Interviewer: How does an antibody grip helices that mix charged side chains with aromatic and aliphatic patches? Our target is a DUF1127 domain-containing protein from Rhodobacterales.

Target: MTLSNILHVPFAENRFDAFRQEMRARYGAWKVYRQTRDELGALSDRELNDLGLHRSGIRAVALEAAYGN

Starting antibody Fv: VH: EVQLVESGGGLVQPGGSLRLSCAASGFTFSDYEMNWVRQAPGKGLEWVGEIGNSAYRYTTHYAESVKGRFTISRDDSKNSLYLQMNSLKTEDTAVYYCARQPPDPPPPGYYEDNDMPWGQGTTVTVSS VL: DIVMTQTPLSLSVTPGQPASISCKSSQSIKNYPNGPTLNWVLQKPGQSPQRLIYEISKRDSGVPDRFSGSGSGTDFTLKISRVEAEDVGVYYCMQNLQLWTFGQGTKLEIK

Computed backbone of the complex, before any changes:
Amino acid sequence: MTLSNILHVPFAENRFDAFRQEMRARYGAWKVYRQTRDELGALSDRELNDLGLHRSGIRAVALEAAYGN
Amino acid sequence: EVQLVESGGGLVQPGGSLRLSCAASGFTFSDYEMNWVRQAPGKGLEWVGEIGNSAYRYTTHYAESVKGRFTISRDDSKNSLYLQMNSLKTEDTAVYYCARQPPDPPPPGYYEDNDMPWGQGTTVTVSS
Amino acid sequence: DIVMTQTPLSLSVTPGQPASISCKSSQSIKNYPNGPTLNWVLQKPGQSPQRLIYEISKRDSGVPDRFSGSGSGTDFTLKISRVEAEDVGVYYCMQNLQLWTFGQGTKLEIK
Repeated sequence: MTLSNILHVPFAENRFDAFRQEMRARYGAWKVYRQTRDELGALSDRELNDLGLHRSGIRAVALEAAYGN
Repeated sequence: EVQLVESGGGLVQPGGSLRLSCAASGFTFSDYEMNWVRQAPGKGLEWVGEIGNSAYRYTTHYAESVKGRFTISRDDSKNSLYLQMNSLKTEDTAVYYCARQPPDPPPPGYYEDNDMPWGQGTTVTVSS
Repeated sequence: DIVMTQTPLSLSVTPGQPASISCKSSQSIKNYPNGPTLNWVLQKPGQSPQRLIYEISKRDSGVPDRFSGSGSGTDFTLKISRVEAEDVGVYYCMQNLQLWTFGQGTKLEIK
């Protein structure tokens, strides 16, 4: 047992670290949503059709990409 | 506080044209996609079309029954949504509602107003 | 397009009794966090539509807790545990995951 373990308050730091990791993961998913939506939205109707997509379905595709787990 | 008010309905002959307006207040109109929904007398709700905001490049989509005849537009500086109806048919007779699409998911830690407000409706009658 | 099919299309209920409305979708509707999904809309006589339930089971503000939504995949249900006179109107399921589509509506009447 090291001296740092005795004098440390690990619960508060661990909870902040876990909270930061959770918020980073949620922000990452939101970035995927926005990027997918924006990139597909920038395509022409022909380009979307070439991918087997329709412009009316972009929202659903972006939601699945970001949050579909 | 959030309000949507439709106007411009009336009596028109088949083949005629009519322009509906939807005035928005109490929210940042330009942040939202918008929809038109109609209801024929004694019938259920029928989606007419949508228009995206700048994030969707103002792209419009229409129900097959109105495609080529109806045009949705918006003026974000006037907080207004429009429906231009051309080549009207008797089956277009309905109450027309505007409705707000709830927002896209926001970044974590942000709150977004998730309400789906509807206007009071404006009546369009297409009759000889 | 996602087709929404409601049953029954008409429902006559004695006050104080429960009511249940079924909605089936032609495609699976996933419940994404904070995203558009399956909604229930009520149109009371002479009024514009108003949303009651969003995200399958979440009640809008001011909606009594006797209203509950449930379901997943393609099968969804709206329940009213104890029908009151002000509950009369037409209930629609609708999805806003893609282009909006509505069920045919279920007219609720009091016996």

Designer: The structures and binding effects are computed, so they are plausible guesses rather than measurements. Numbering runs sequentially along each chain.

Interviewer: What about heavy-chain Tyr56Arg and Pro107Ser? The original residues rest against target Arg37 and Trp30, respectively.

Designer: Predicted binding is weaker than at the start, and no reliable pose emerges. Arginine may be repelled by target Arg37, or serine may loosen the loop.

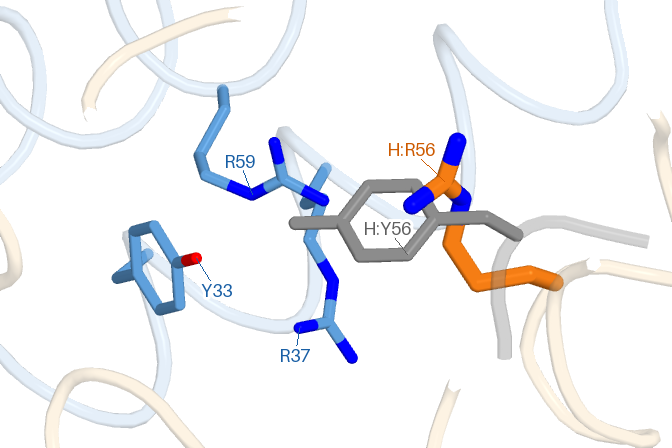
Heavy-chain Tyr56Arg near target Tyr33, Arg37 and Arg59, with the old side chain gray, the new orange and the target blue. These views use one predicted model apiece and draw its polar contacts as dashes; the text goes by what most predictions agree on, which may be fewer bonds.

Interviewer: And heavy-chain Pro108Trp with light-chain Lys30Arg? The proline touches target Arg26, Tyr27 and Trp30; the lysine pairs with target Glu64.

Designer: It ranks about the same, so the starting design stays. Tryptophan meets target Met23 and Tyr27, with a backbone hydrogen bond to Arg26. Arginine keeps the salt bridge and reaches target Gly68. Gains and losses may cancel.

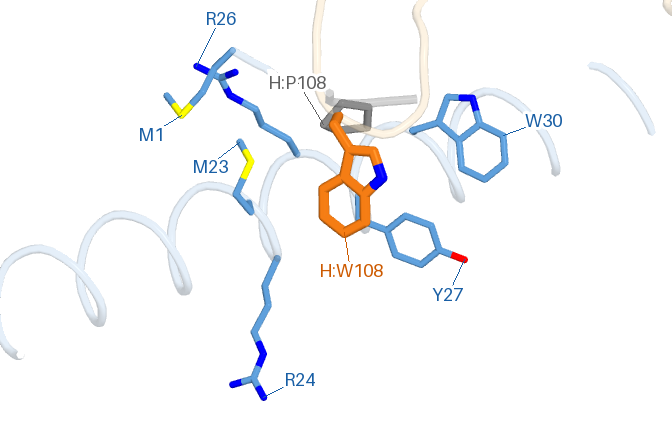
Heavy-chain Pro108Trp near target Met23, Arg26, Tyr27 and Trp30.

Interviewer: Heavy-chain Ala55Gly, Tyr56Asp, Arg57Asp and Pro105Ala? The first three lie by target Arg37 and Ala42; the proline nestles against target Tyr33, Leu63 and Tyr67.

Designer: Predicted affinity is lower. The pose is uncertain, but losing the tyrosine and proline rings plausibly costs packing.

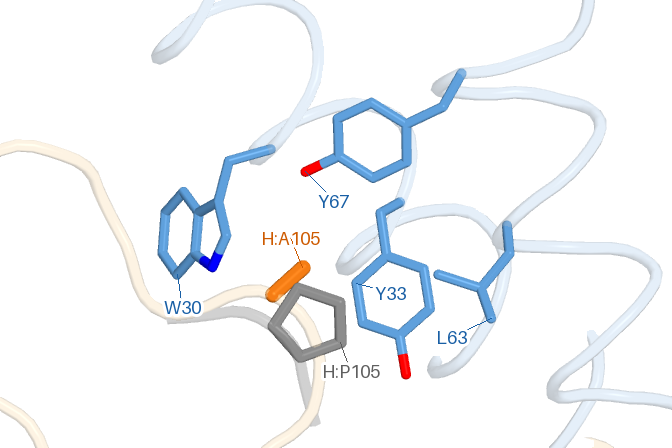
Heavy-chain Pro105Ala among target Trp30, Tyr33, Leu63 and Tyr67.

Interviewer: What of light-chain Pro36Thr and Leu97Ile? The proline contacts target Arg59 and Leu63, the leucine target Ala60.

Designer: This ranks higher and becomes the best design so far. Threonine keeps target Leu63 and isoleucine keeps Ala60, while light-chain Lys30 and Gln98 gain target Gly68 and Gly57. The loops may settle more snugly.

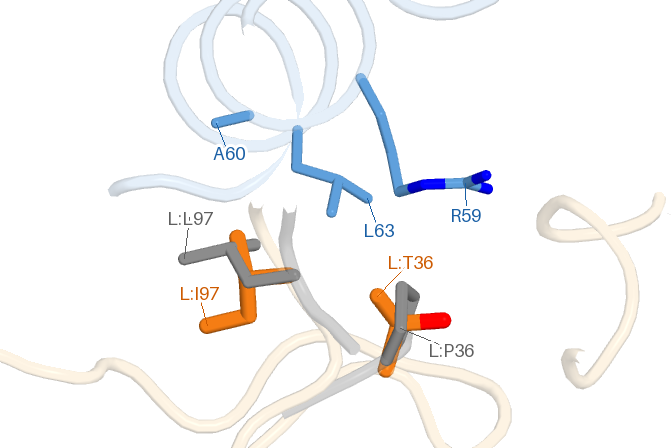
Light-chain Leu97Ile and Pro36Thr beside target Arg59, Ala60 and Leu63.

Interviewer: Heavy-chain Arg57Phe and Pro107Ala, with light-chain Pro33Glu and Asn96Thr? The arginine hydrogen-bonds to the target backbone, the prolines touch target Trp30 and Tyr67, and the asparagine grazes target Arg59.

Designer: The trial ranks lower, with no dependable pose. Phenylalanine cannot make arginine's hydrogen bonds, one possible cause among several.

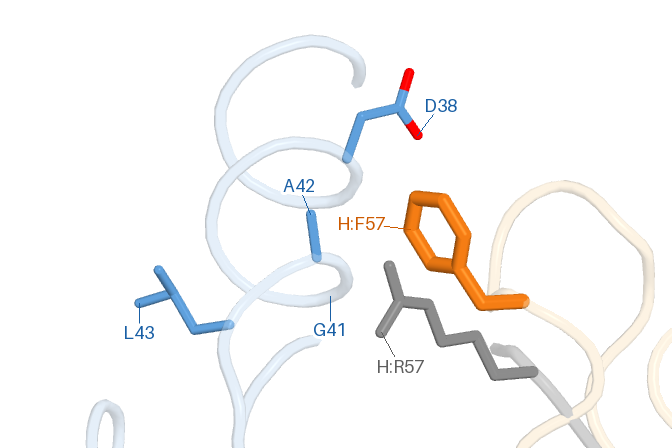
Heavy-chain Arg57Phe near target Gly41 and Ala42.

Interviewer: Suppose heavy-chain Pro107Ala, at target Trp30, comes with light-chain Tyr32Ile? That tyrosine lies against target Leu63 and Tyr67 and hydrogen-bonds to Glu64.

Designer: Predicted binding is weaker. The new contacts are unclear, but isoleucine lacks the ring and hydroxyl that seem to suit this patch.

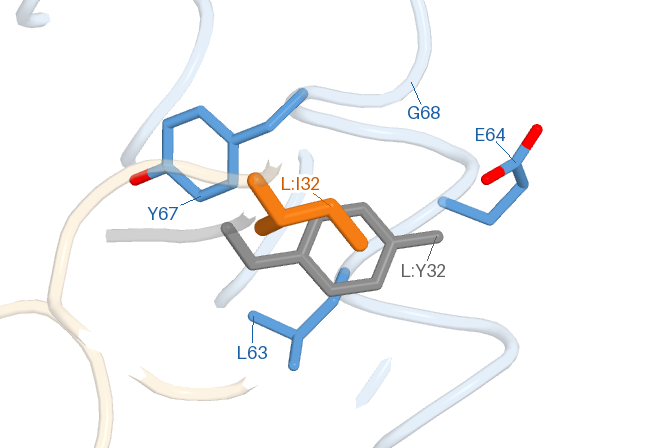
Light-chain Tyr32Ile beside target Leu63, Glu64 and Tyr67.

Interviewer: And heavy-chain Tyr56Glu with Asp104Tyr? Both originals hydrogen-bond to target Tyr33, and the aspartate forms salt bridges with target Arg37 and Arg59.

Designer: Predicted affinity is far lower, and the pose is unresolved. An acid at the tyrosine's position apparently cannot substitute for one placed between those arginines.

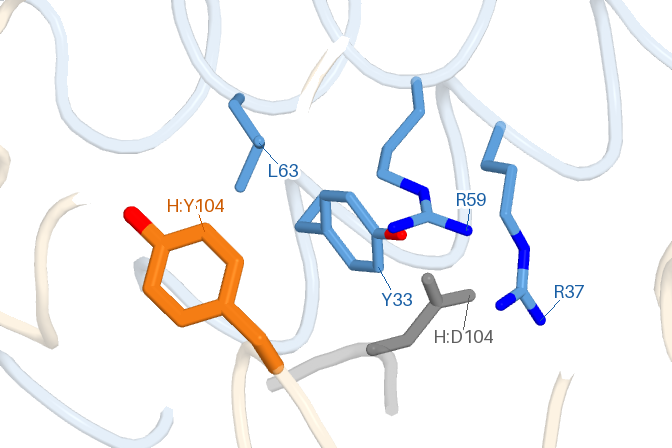
Heavy-chain Asp104Tyr near target Tyr33, Arg37 and Arg59.

Interviewer: Heavy-chain Pro106Ser and light-chain Thr37Ser? The proline only brushes target Trp30; the threonine has no consistent contact.

Designer: Predicted binding is much stronger, and both mutations carry forward. Neither serine adds a contact. Heavy-chain Arg57 gains packing against target Gly41, while heavy-chain Pro108 loses target Trp30. These contacts don't explain so large a gain.

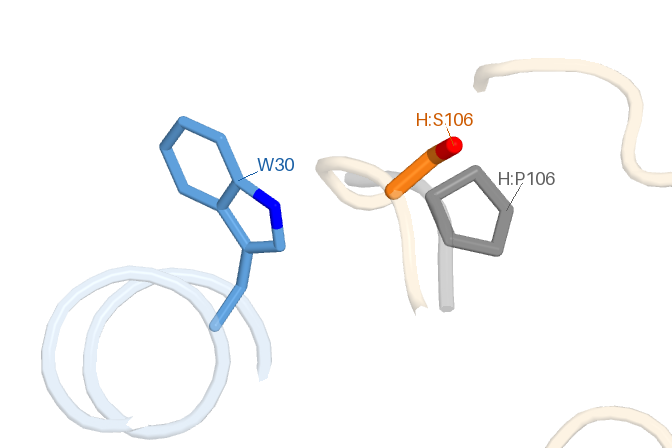
Heavy-chain Pro106Ser beside target Trp30.

Interviewer: What about heavy-chain Arg57Phe and Thr59Gln, plus light-chain Pro33Leu and Ile97Tyr? The originals meet target Gly41, Arg55, Tyr67 and Ala60, respectively.

Designer: That ranks far lower than the best design so far, without a trustworthy pose. Bulkier side chains may crowd the helices.

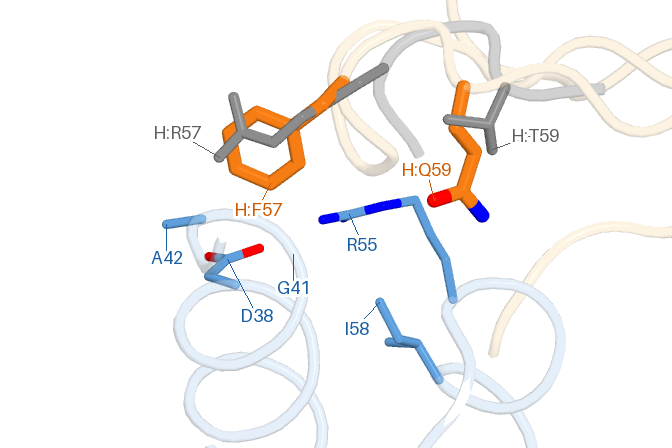
Heavy-chain Arg57Phe and Thr59Gln near target Gly41, Ala42 and Arg55.

Interviewer: Heavy-chain Tyr56Val and light-chain Tyr32Leu? The first tyrosine contacts target Tyr33, Arg37 and Arg59, the second target Leu63, Glu64 and Tyr67.

Designer: Predicted affinity is much lower. Valine merely skims target Arg55 and Ile58, and leucine keeps some packing but loses target Tyr67. Both tyrosine hydrogen bonds vanish, the pose shifts, and heavy-chain Glu33 loses its salt bridge to target Arg59. Hydrophobicity alone seems insufficient here.

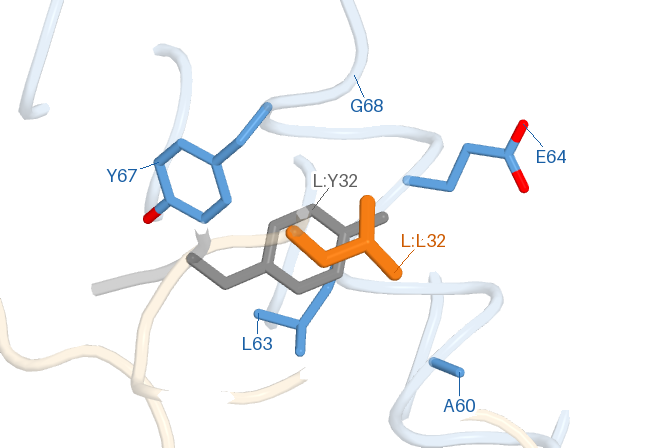
Light-chain Tyr32Leu near target Ala60, Leu63, Glu64 and Tyr67.

Interviewer: And heavy-chain Asp104Ile with light-chain Ile97Gln? The aspartate engages target Tyr33 and Arg37; the isoleucine covers target Ala60.

Designer: The pair ranks far lower and cannot be placed reliably. Removing a charge partner and putting a polar group against alanine could both hurt.

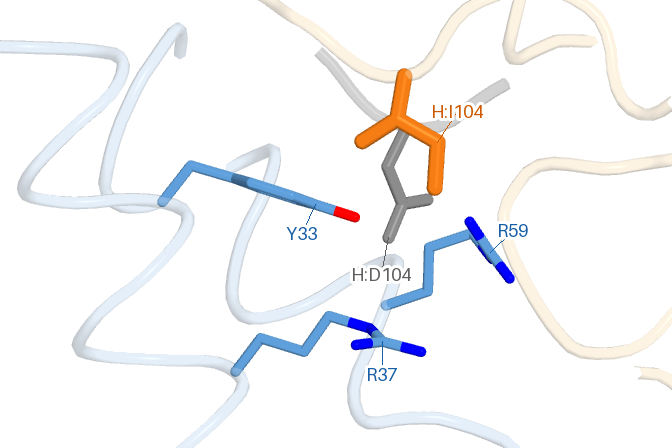
Heavy-chain Asp104Ile near target Tyr33, Arg37 and Arg59.

Interviewer: Light-chain Tyr32Ser and Leu99Ser? The tyrosine spans target Leu63, Glu64 and Tyr67, and the leucine touches target Ser56.

Designer: Predicted binding is far weaker, with no clear pose. Serines are probably too small to cover these surfaces.

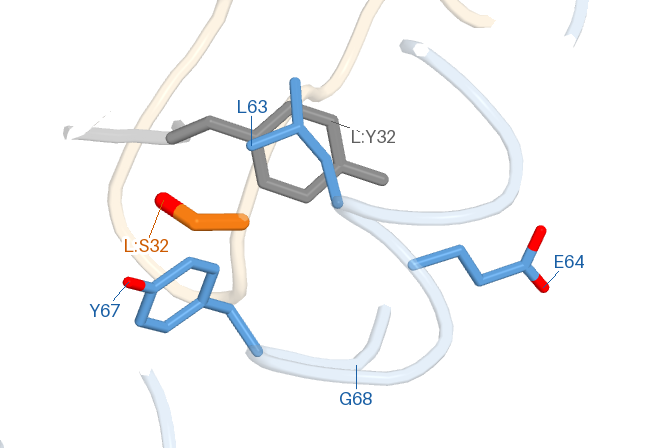
Light-chain Tyr32Ser beside target Leu63, Glu64 and Tyr67.

Interviewer: What of heavy-chain Glu33Asp and Pro108Asp? The glutamate pairs with target Arg59; the proline leans on target Arg26 and Tyr27.

Designer: This ranks much lower. The salt bridge survives, but heavy-chain Asp108 hardly reaches target Arg26, and light-chain Ile97 loses its backbone hydrogen bond to target Arg59. Since tryptophan seemed tolerable in place of this proline, lost nonpolar packing may matter.

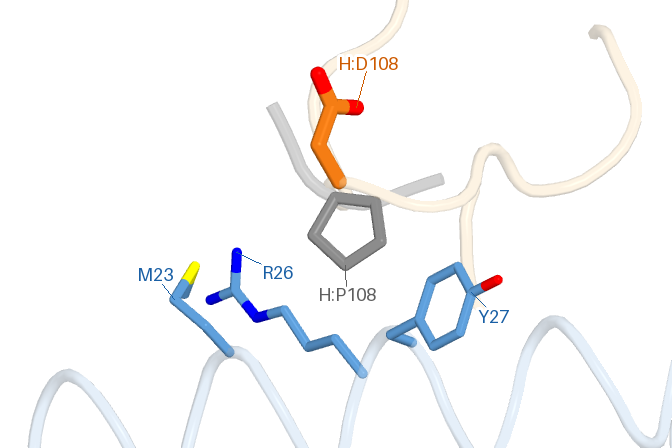
Heavy-chain Pro108Asp near target Met23, Arg26 and Tyr27.

Interviewer: Heavy-chain Ser54Lys, Asp104Glu, Tyr110Val and Asp115Ala? Of these, only Asp104 has steady contacts, with target Tyr33 and Arg37.

Designer: Predicted affinity is higher, and all four are kept. Glutamate preserves the hydrogen bond and salt bridge and adds packing against target Arg37. Heavy-chain Ala55 and Tyr56 gain packing with target Arg37 and Ile58. The longer acid may fit better, though no trial isolates it.

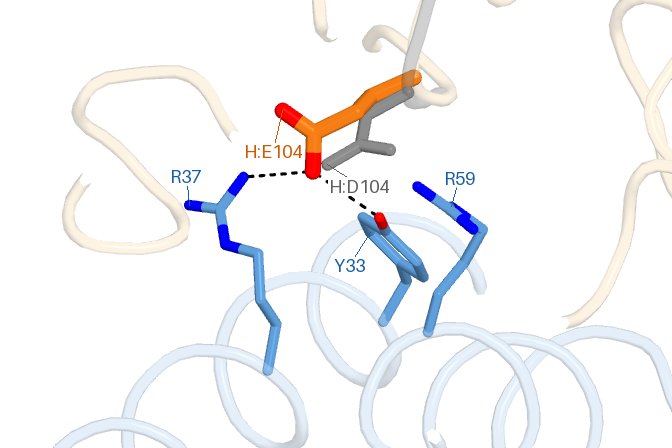
Heavy-chain Asp104Glu near target Tyr33, Arg37 and Arg59.

Interviewer: And heavy-chain Ala55Tyr, Tyr56Glu and Arg57Ser, with light-chain Pro33Leu? The heavy-chain trio touches target Tyr33, Arg37, Gly41 and their neighbours; the proline touches target Tyr67.

Designer: Predicted binding is much weaker. No pose is convincing, but the mutations probably dismantle a closely fitted patch of packing and hydrogen bonds.

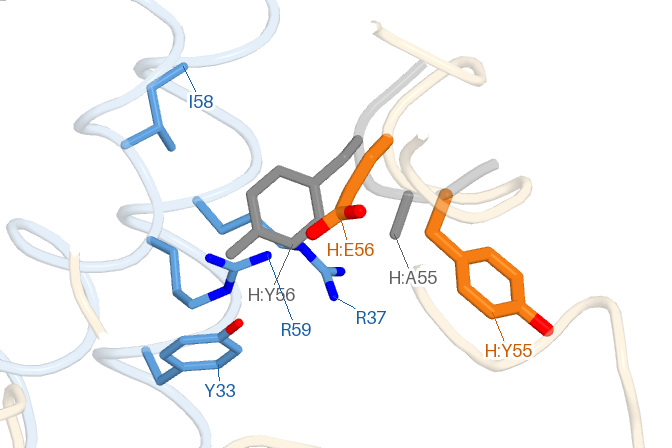
Heavy-chain Tyr56Glu and Ala55Tyr, laid onto the earlier design's pose, near target Tyr33, Arg37, Ile58 and Arg59.

Interviewer: Which design is best overall?

Designer: It carries heavy-chain Ser54Lys, Asp104Glu, Pro106Ser, Tyr110Val and Asp115Ala, with light-chain Pro36Thr, Thr37Ser and Leu97Ile. It ranks far higher than the start, and its interface is predicted with moderate confidence.

Its sequences: VH: EVQLVESGGGLVQPGGSLRLSCAASGFTFSDYEMNWVRQAPGKGLEWVGEIGNKAYRYTTHYAESVKGRFTISRDDSKNSLYLQMNSLKTEDTAVYYCARQPPEPSPPGVYEDNAMPWGQGTTVTVSS VL: DIVMTQTPLSLSVTPGQPASISCKSSQSIKNYPNGTSLNWVLQKPGQSPQRLIYEISKRDSGVPDRFSGSGSGTDFTLKISRVEAEDVGVYYCMQNIQLWTFGQGTKLEIK

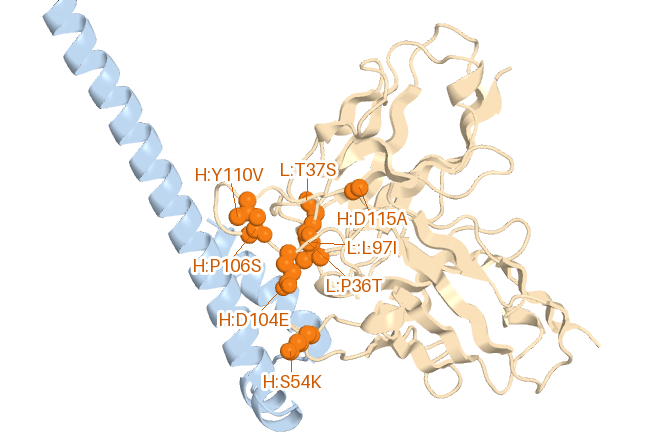
The final complex, target pale blue and binder pale orange, with mutated side chains as orange spheres.

Interviewer: So what does this target want?

Designer: The predictions favor acids facing its arginines: heavy-chain Glu104 at target Arg37, and heavy-chain Glu33 and Glu50 at target Arg59. They favor tyrosines that both pack and hydrogen-bond, at heavy-chain 56 and light-chain 32. Prolines at heavy-chain 105, 107 and 108 and light-chain 33 cover the target's aromatics, light-chain Ile97 fits target Ala60, and heavy-chain Arg57 hydrogen-bonds to the target backbone.

Because mutations came in groups, individual preferences remain inferences. Still, the predictions argue against replacing either tyrosine, removing the charge at heavy-chain 104, or trading nonpolar packing for small polar side chains.